# A minibinder meets a bacterial DinB superfamily protein

An asparagine sits on a helix of our target, a polar side chain amid small alanines and charged glutamates. The target is a bacterial DinB superfamily protein, and we approach this surface with a 64-residue minibinder.

Here is the target: MTIQEHLAQHLRQVHFGGNWTGVDLKSKLEDLPWQQATSRDRSSHSIATLVFHINYYVSAVAKVFEGGPLDAHDRDSFNSPPIRSREAWNALLENTWAEAELLAGLIEQMPENQLWETFVSETYGTYYRNIAGLVEHCHYHLGQIALIRNQIENTRSADD

And here is the starting design: SDEAKFWYAFRELTKGFLNGGKFSPEKLREYREILETFIKNEPDSPFVFFAKKQLSRVKFYESQ

Predicted complex (target, then binder):
Amino acid sequence: MTIQEHLAQHLRQVHFGGNWTGVDLKSKLEDLPWQQATSRDRSSHSIATLVFHINYYVSAVAKVFEGGPLDAHDRDSFNSPPIRSREAWNALLENTWAEAELLAGLIEQMPENQLWETFVSETYGTYYRNIAGLVEHCHYHLGQIALIRNQIENTRSADD
Amino acid sequence: SDEAKFWYAFRELTKGFLNGGKFSPEKLREYREILETFIKNEPDSPFVFFAKKQLSRVKFYESQ
């Protein structure tokens, strides 16, 4: 496998399973009701907001691969549209899966020499750094999602 | 309805993206028109965010 194919595999695996940690976004989210996904405790982000945040950066990087600018602002990365139905939650999840696969496909088709070229500007470093960093970012927030889900489940069990 | 057409286009585009991003030009034009009509007619819908995002993707694939 090429480096690009390995990077694409890592992005797919954090979303769909088969990574080293044994935990993935789809498995943690596909059976979660929208009411639990939008539940918040104090100032923490909801699971739905964290999914939006992950998807936001995956989509921003995909736009650069498509020849567009990097249009990403951290403040906007948490501004999820309202999730007030099963249909809205499912639309967010389905878009998240589709965008991850779209980007994985773009990554695996890229020429190897492009991995070492400047991603947007020198401030961001190489394409390799930003693809690897994006996968790290997905895992970072997956850990938060898994923790919040355990807290919700423990609270429901304690109240029963 | 415009929302029903949105969901049709959304599901078809999602399936296509998950299957390598291959679309006929006729289908891309159909989906683009559905998405543009939905955005114009239902600007306050919570699904406008997703319609705009998919529209951006459709325009990219049309340029290929």
């Amino acid at each position: 496998m090429t480096i690009q194919e390995h990077l694409a595999q890592h992005l797919r695996q954090v979303h769909f399973g088969g990574n080293w940690t044994g935990v993935d976004l789809k498995s943690k989210l596909e059976d979660l009701p929208w009411q639990q996904a939008t539940s918040r405790d104090r100032s923490s982000h909801s699971i739905a907001t964290l999914v939006f945040h992950i998807n936001y950066y995956v989509s921003a990087v995909a736009k650069v691969f498509e020849g567009g600018p990097l249009d990403a602002h951290d403040r906007d990365s948490f501004n999820s549209p309202p999730i007030r139905s099963r249909e809205a939650w499912n639309a967010l999840l389905e878009n998240t899966w589709a965008e991850a696969e779209l980007l994985a496909g773009l990554i695996e088709q890229m020429p190897e020499n492009q991995l070492w070229e400047t991603f947007v500007s020198e401030t961001y470093g190489t394409y390799y750094r930003n693809i690897a960093g994006l996968v790290e970012h997905c895992h970072y927030h997956l850990g938060q999602i898994a923790l919040i889900r355990n807290q919700i489940e423990n609270t429901r069990s304690a109240d029963d | 309805s415009d929302e029903a057409k949105f969901w049709y286009a959304f599901r078809e585009l999602t399936k296509g993206f998950l299957n390598g991003g291959k679309f006929s030009p006729e289908k891309l034009r159909e989906y683009r028109e559905i998405l543009e009509t939905f955005i114009k007619n239902e600007p306050d819908s919570p699904f406008v965010f997703f319609a705009k995002k998919q529209l951006s993707r459709v325009k990219f694939y049309e340029s290929q």

Every structure and outcome you will meet is computed, and none rests on a binding measurement.

That asparagine is the target's N95. From helix 3, the binder's K53 hydrogen bonds to it, and to the target's N55 and S59. On one side, the binder's F47, F49 and F50 cover the target around F52, P81, A88 and L92. On the other, the binder's R57 forms salt bridges with the target's E66 and E99, with its helix neighbours F60 and Y61 also making contact. Binder helix 1 lays W7, F10, F17 and L18 along the target from E87 to E101.

Each trial mutates the best design so far, which we call the working design, and is compared with it.

## Trial 1: K53->E

With K53->E, the design ranks far lower, so lysine stays. Glutamate keeps the hydrogen bond to the target's S59 and finds a salt bridge with K63, but it loses N55 and N95 and brings negative charge close to E99. Lost bonds and repulsion probably outweigh the new pairing.

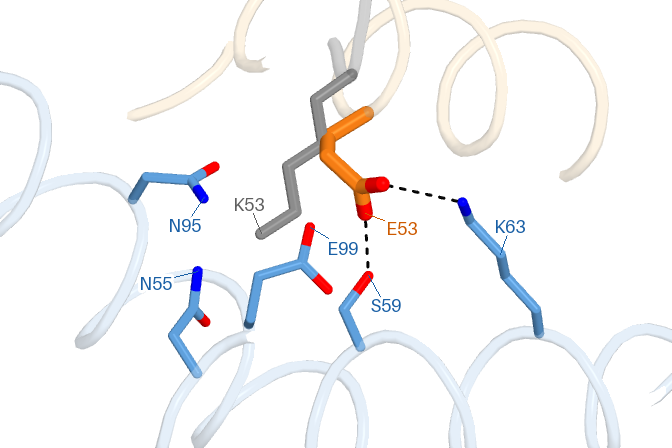
K53->E, with the old side chain in gray, the new one in orange and target residues N55, S59, K63, N95 and E99 in blue. Only one of the repeated predictions is pictured each time, with dashes for its possible hydrogen bonds; the discussion ignores those that don't recur across predictions.

## Trial 2: W7->L

On helix 1, W7->L is predicted to bind more weakly, and we keep tryptophan. Its broad ring rests against the target's E87 and A91, whereas leucine only grazes A88 and A91. Other contacts rearrange too, with the binder's F17 leaving the target's A98, so the cost may not be purely local.

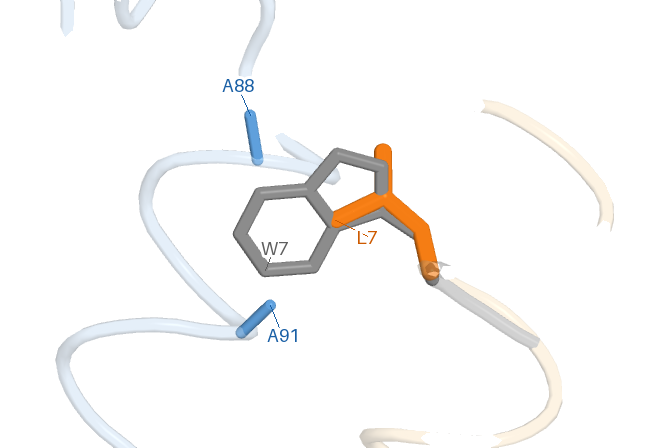
W7->L near target A88 and A91, with the old binder laid onto the new pose.

## Trial 3: F60->N

F60->N, late in helix 3, ranks lower and is dropped. Phenylalanine lies against the target's E66, while asparagine hydrogen bonds to that residue's backbone. A polar group must give up water to make such a bond, which may leave too little gain to replace a nonpolar contact.

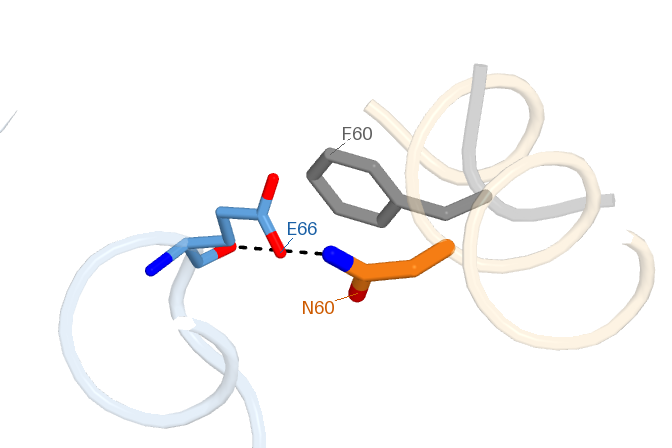
F60->N beside target E66, with the old binder superimposed on the new pose.

## Trial 4: F47->R/F60->H

The pair F47->R/F60->H ranks far lower, leaving the working design as it is. Beforehand, the binder's F47 contacts the target's E87 and A88, and its F60 contacts the target's E66. The mutant cannot be placed reliably on the target, so we have no new contacts to interpret and cannot apportion the blame.

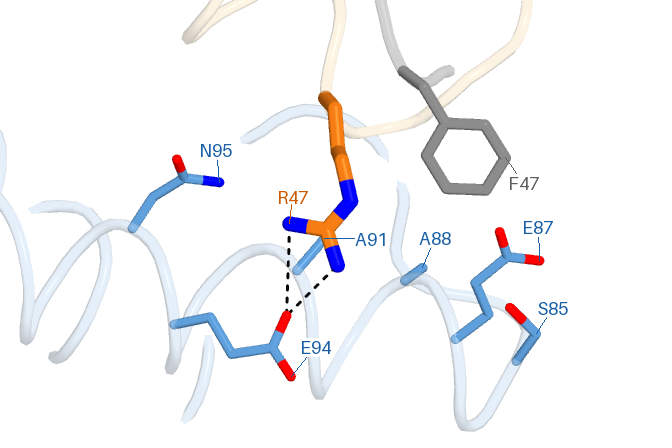
F47->R with target residues S85, E87, A88, A91, E94 and N95.

## Trial 5: P46->E

P46->E, in the loop before helix 3, is predicted to bind more tightly. Proline only brushes the target's P81 and P82, but glutamate reaches S85 and hydrogen bonds to it, plausibly tying the two loops together. Farther away, the binder's Y61 gains a hydrogen bond to the target's E66, while contact with the target's L102 recedes. We carry E46 forward.

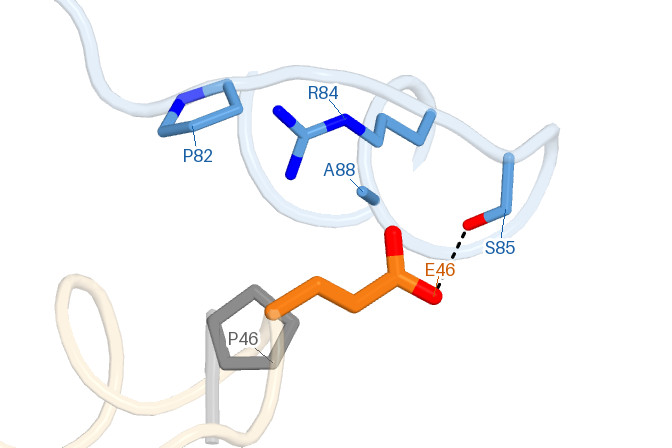
P46->E with target residues P82, R84, S85 and A88.

## Trial 6: F60->Y

F60->Y leaves the ranking essentially unchanged, and phenylalanine remains. Either ring leans on the target's E66, so the added hydroxyl seems to offer little. The binder's R57 and Y61 return to the target's L102, and Y61 gives up its new hydrogen bond.

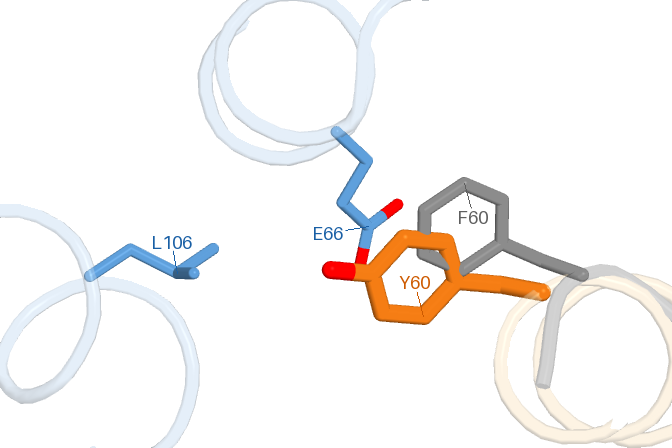
F60->Y near target E66 and L106, with the old binder overlaid on the new pose.

## Trial 7: F49->I

Predicted binding is much weaker with F49->I, which we discard. On helix 3, the binder's F49 meets both F52 and P81 of the target, whereas isoleucine retains only P81. Both side chains are hydrophobic, so the likely difference is the ring's reach and flat face, which let it engage another aromatic ring.

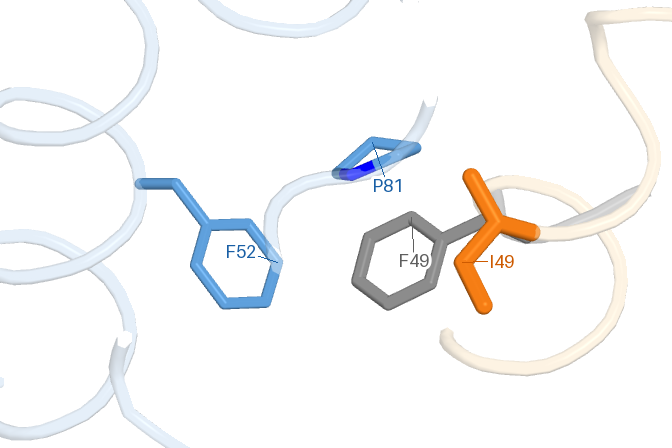
F49->I beside target residues F52 and P81.

## Trial 8: E46->G/R57->D

Together, E46->G/R57->D rank lower, and neither is kept. Glycine has no side chain to bond with the target's S85. Aspartate replaces arginine's salt bridges with a like charge near the target's E66 and E99, and the whole binder shifts. Either mutation could account for the drop.

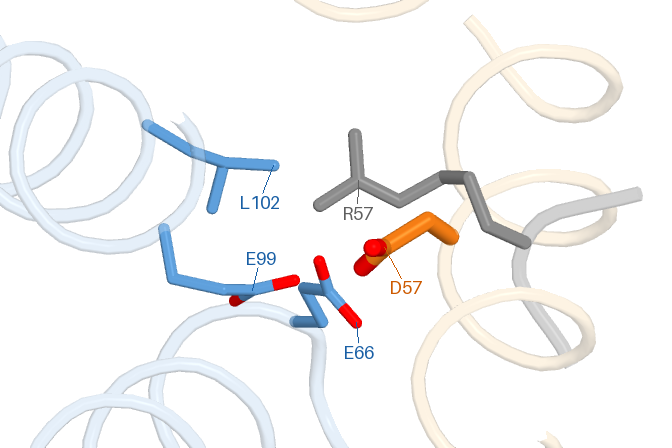
R57->D near target E66, E99 and L102, with the old binder laid onto the new pose.

## Trial 9: E46->Y

E46->Y is predicted to bind far more weakly, so glutamate stays in the loop. Tyrosine spreads over the target's P81, P82, I83 and A88 but forfeits the hydrogen bond to S85. Notice that broader contact need not help. This spot may prefer an acidic group, though the contacts alone do not explain so large a fall.

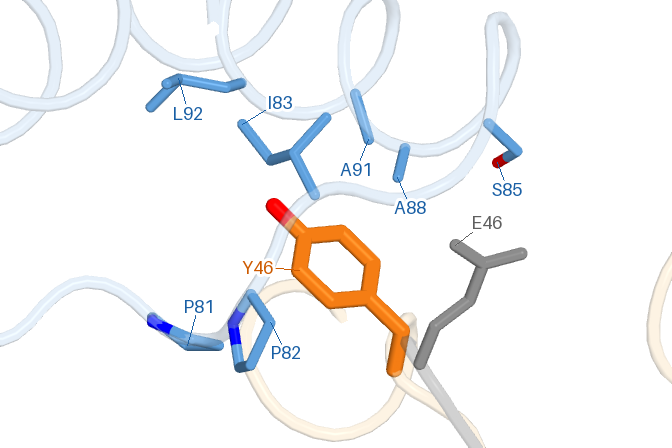
E46->Y among target residues including P81, P82, I83, S85 and A88.

## Trial 10: R57->E

The charge reversal R57->E ranks about level with the working design, which keeps arginine. The salt bridges to the target's E66 and E99 disappear, and E66 now faces a like charge. However, glutamate pairs with the target's K63 and touches L102, while the binder's K53 takes over the bridge to E99. These exchanges may roughly cancel.

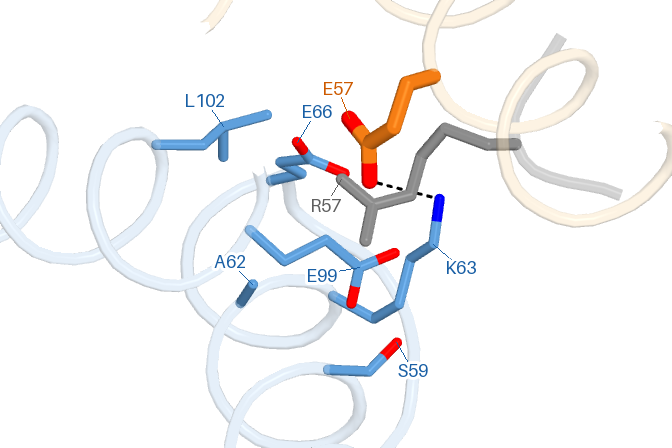
R57->E with target residues S59, A62, K63, E66, E99 and L102.

## Trial 11: R57->V/Q64->F

R57->V/Q64->F ranks much lower and is set aside. Valine trades arginine's salt bridges for contact with the target's L102. At the binder's tail, glutamine skims the target's E66, and phenylalanine finds no lasting partner. Both mutations swap polar groups for greasy ones, but we cannot separate their effects.

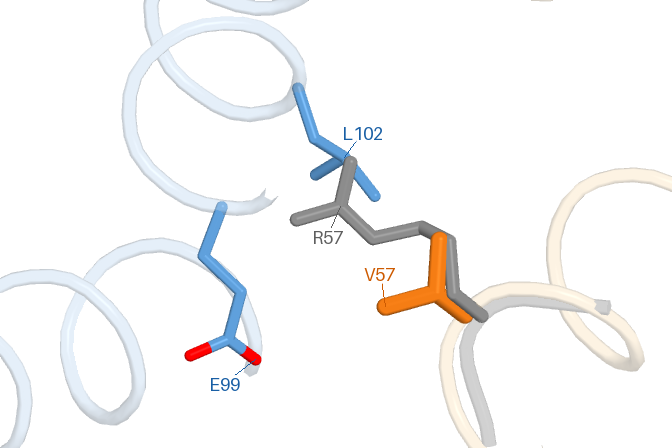
R57->V near target E99 and L102, with the old binder superimposed on the new pose.

## Trial 12: F10->I/R57->L

With F10->I/R57->L, we get far weaker predicted binding and retain neither mutation. On helix 1, the binder's F10 covers the target's A91 and E94, while isoleucine hardly reaches E94. Leucine lies against the target's E99 and L102 without salt bridges, and the binder's K53 loses its bonds to the target's N55 and N95. Any of these losses might contribute.

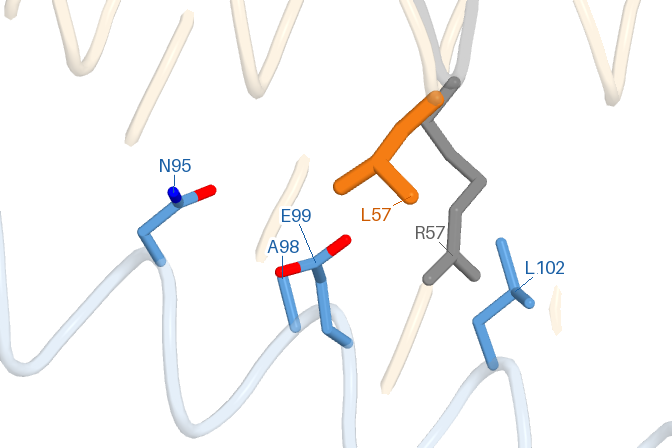
R57->L near target N95, A98, E99 and L102, with the old binder overlaid on the new pose.

## Trial 13: Q54->Y

Q54->Y, midway along helix 3, ranks higher and enters the working design. Glutamine makes only glancing contact with the target's N95, whereas tyrosine rests against it and hydrogen bonds to it. The binder's E46 also gains a bond to the target's R84 backbone and contact with A88. A closer fit at either place could explain the gain.

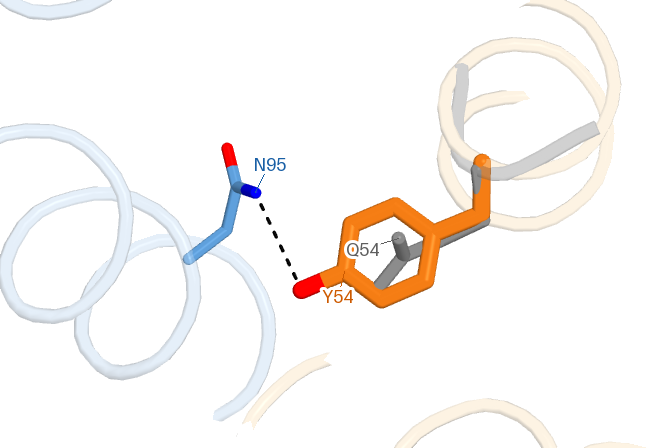
Q54->Y beside target residue N95.

## Trial 14: F17->L/F60->L

The double mutation F17->L/F60->L is predicted to bind more tightly, and both leucines go forward. Going in, the binder's F17 touches the target's A98 and L102, and leucine keeps just A98. The binder's F60 by now spans the target's K63, E66, G67 and G68, and leucine keeps K63 and G68.

Meanwhile, the binder's T14 and R57 settle against the target's E94 and K63, respectively. Perhaps smaller side chains let the helices seat better, but neither mutation can claim the credit alone.

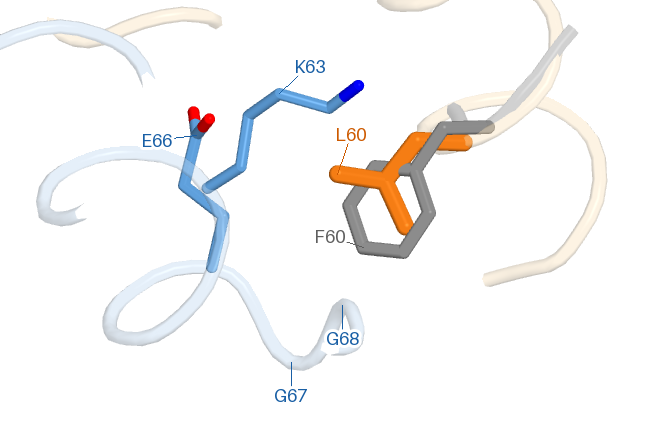
F60->L with target residues K63, E66, G67 and G68.

## Trial 15: F10->Y

F10->Y makes little difference to predicted binding and is not adopted. The ring stays on the target's A91 and exchanges contact with E94 for hydrogen bonds to the backbone of A91 and N95. The binder's T14 also leaves the target's E94, so gains and losses may balance.

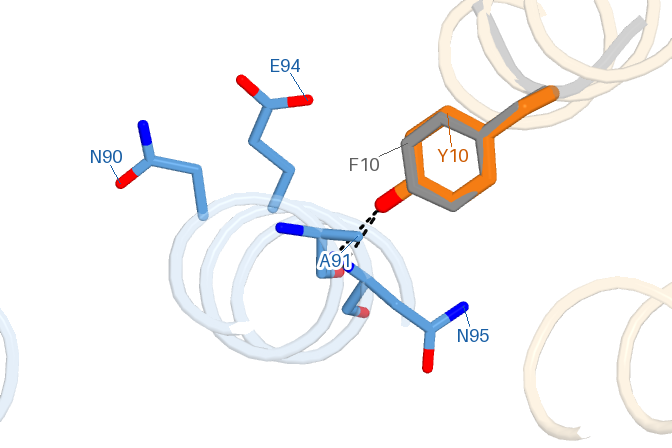
F10->Y with target residues N90, A91, E94 and N95.

## Trial 16: E46->D

The ranking holds steady with E46->D, and we stay with glutamate. The shorter acid gives up the target's S85, A88 and R84 backbone, forming a salt bridge with R84 instead. Apparently an acidic side chain has more than one way to engage this loop.

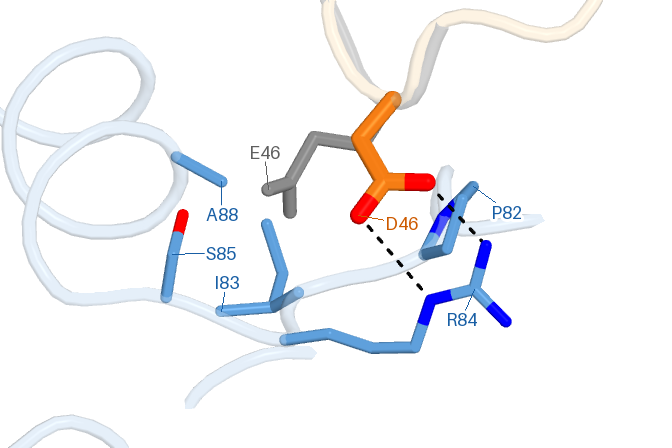
E46->D with target residues P82, I83, R84, S85 and A88.

## Trial 17: Y54->L

Y54->L ranks about the same, so tyrosine remains. Leucine scarcely meets the target's N95 and cannot make tyrosine's hydrogen bond. That should temper our reading of trial 13: the bond looks dispensable here, and the contacts do not explain why leucine does as well.

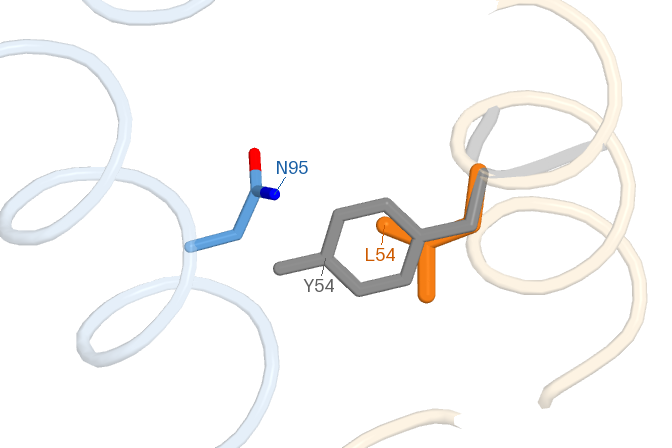
Y54->L beside target residue N95.

## Trial 18: W7->Q

W7->Q is predicted to bind about as tightly as the working design, which retains tryptophan. Glutamine loses the target's E87 and A91 and makes no consistent contact of its own. Recall that leucine here ranks lower in the starting design. The intervening mutations may have reduced reliance on this position, but the contacts do not settle that.

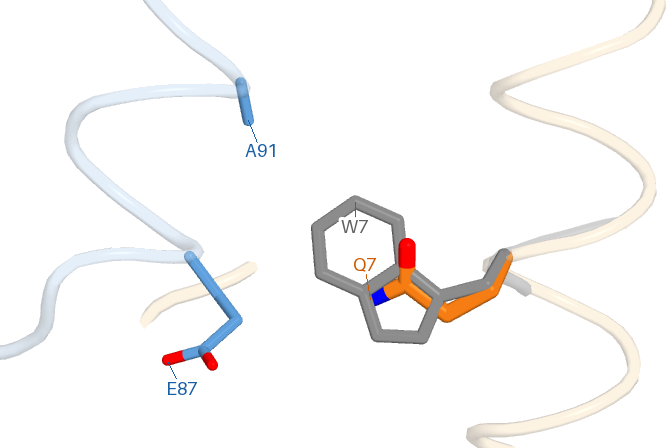
W7->Q with target residues E87 and A91.

## Trial 19: R57->N

With R57->N, the design ranks much as before, and arginine is kept. Asparagine only skirts the target's K63, E66 and E99, so the salt bridges vanish at no evident cost. As with glutamate at this position, the result suggests that those bridges contribute little overall.

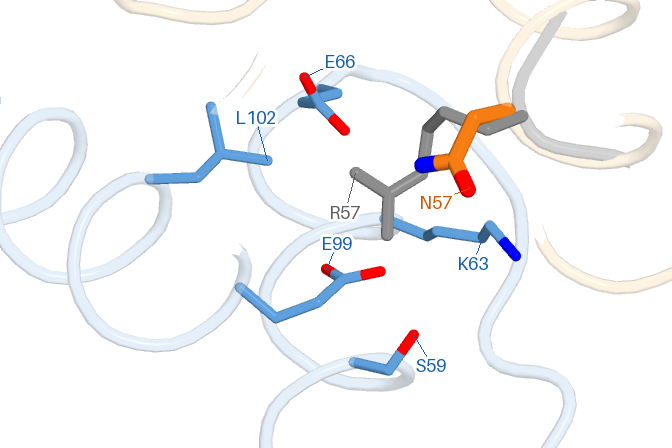
R57->N with target residues S59, K63, E66, E99 and L102.

## The design with F17->L/P46->E/Q54->Y/F60->L

The best design overall comes from trial 14 and carries F17->L/P46->E/Q54->Y/F60->L. It ranks far higher than the start, and its interface is predicted with confidence.

Here is its sequence: SDEAKFWYAFRELTKGLLNGGKFSPEKLREYREILETFIKNEPDSEFVFFAKKYLSRVKLYESQ

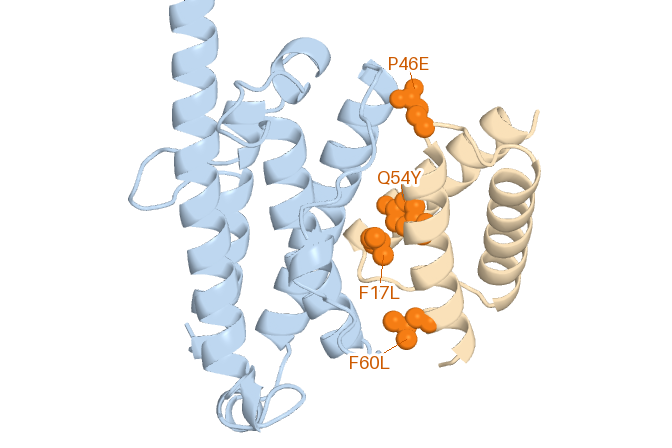
The whole final complex, with the target in pale blue, the binder in pale orange and the side chains that differ from the start as orange spheres.

## What this target wants from a binder

The predictions favor an interface built on binder helix 3, with an aromatic F49 against the target's F52 and P81, and K53 bonded to the target's N55, S59 and N95. Isoleucine at 49 and glutamate at 53 are each very costly. The binder's F10, F47 and F50 cover the target around A88 and A91, although no trial removes one of those rings alone. Tyrosine serves equally well at 10.

At binder position 46, the predictions favor an acid facing the target's R84 and S85, over proline or a bulky tyrosine. At 54, tyrosine improves on glutamine, and leucine later matches tyrosine. Leucines at 17 and 60 are favored as a pair, while asparagine at 60 is one to avoid.

Binder position 57 accepts arginine, glutamate or asparagine. Designs with aspartate, valine or leucine there rank lower, though each carries a second mutation. Position 7 tolerates glutamine in the final design, but leucine is a setback in the starting one. Overall, the predictions favor preserving the central ring and lysine, offering the target's loop an acid, and fitting moderate nonpolar side chains at the far end of the interface, without assuming that an extra hydrogen bond will help.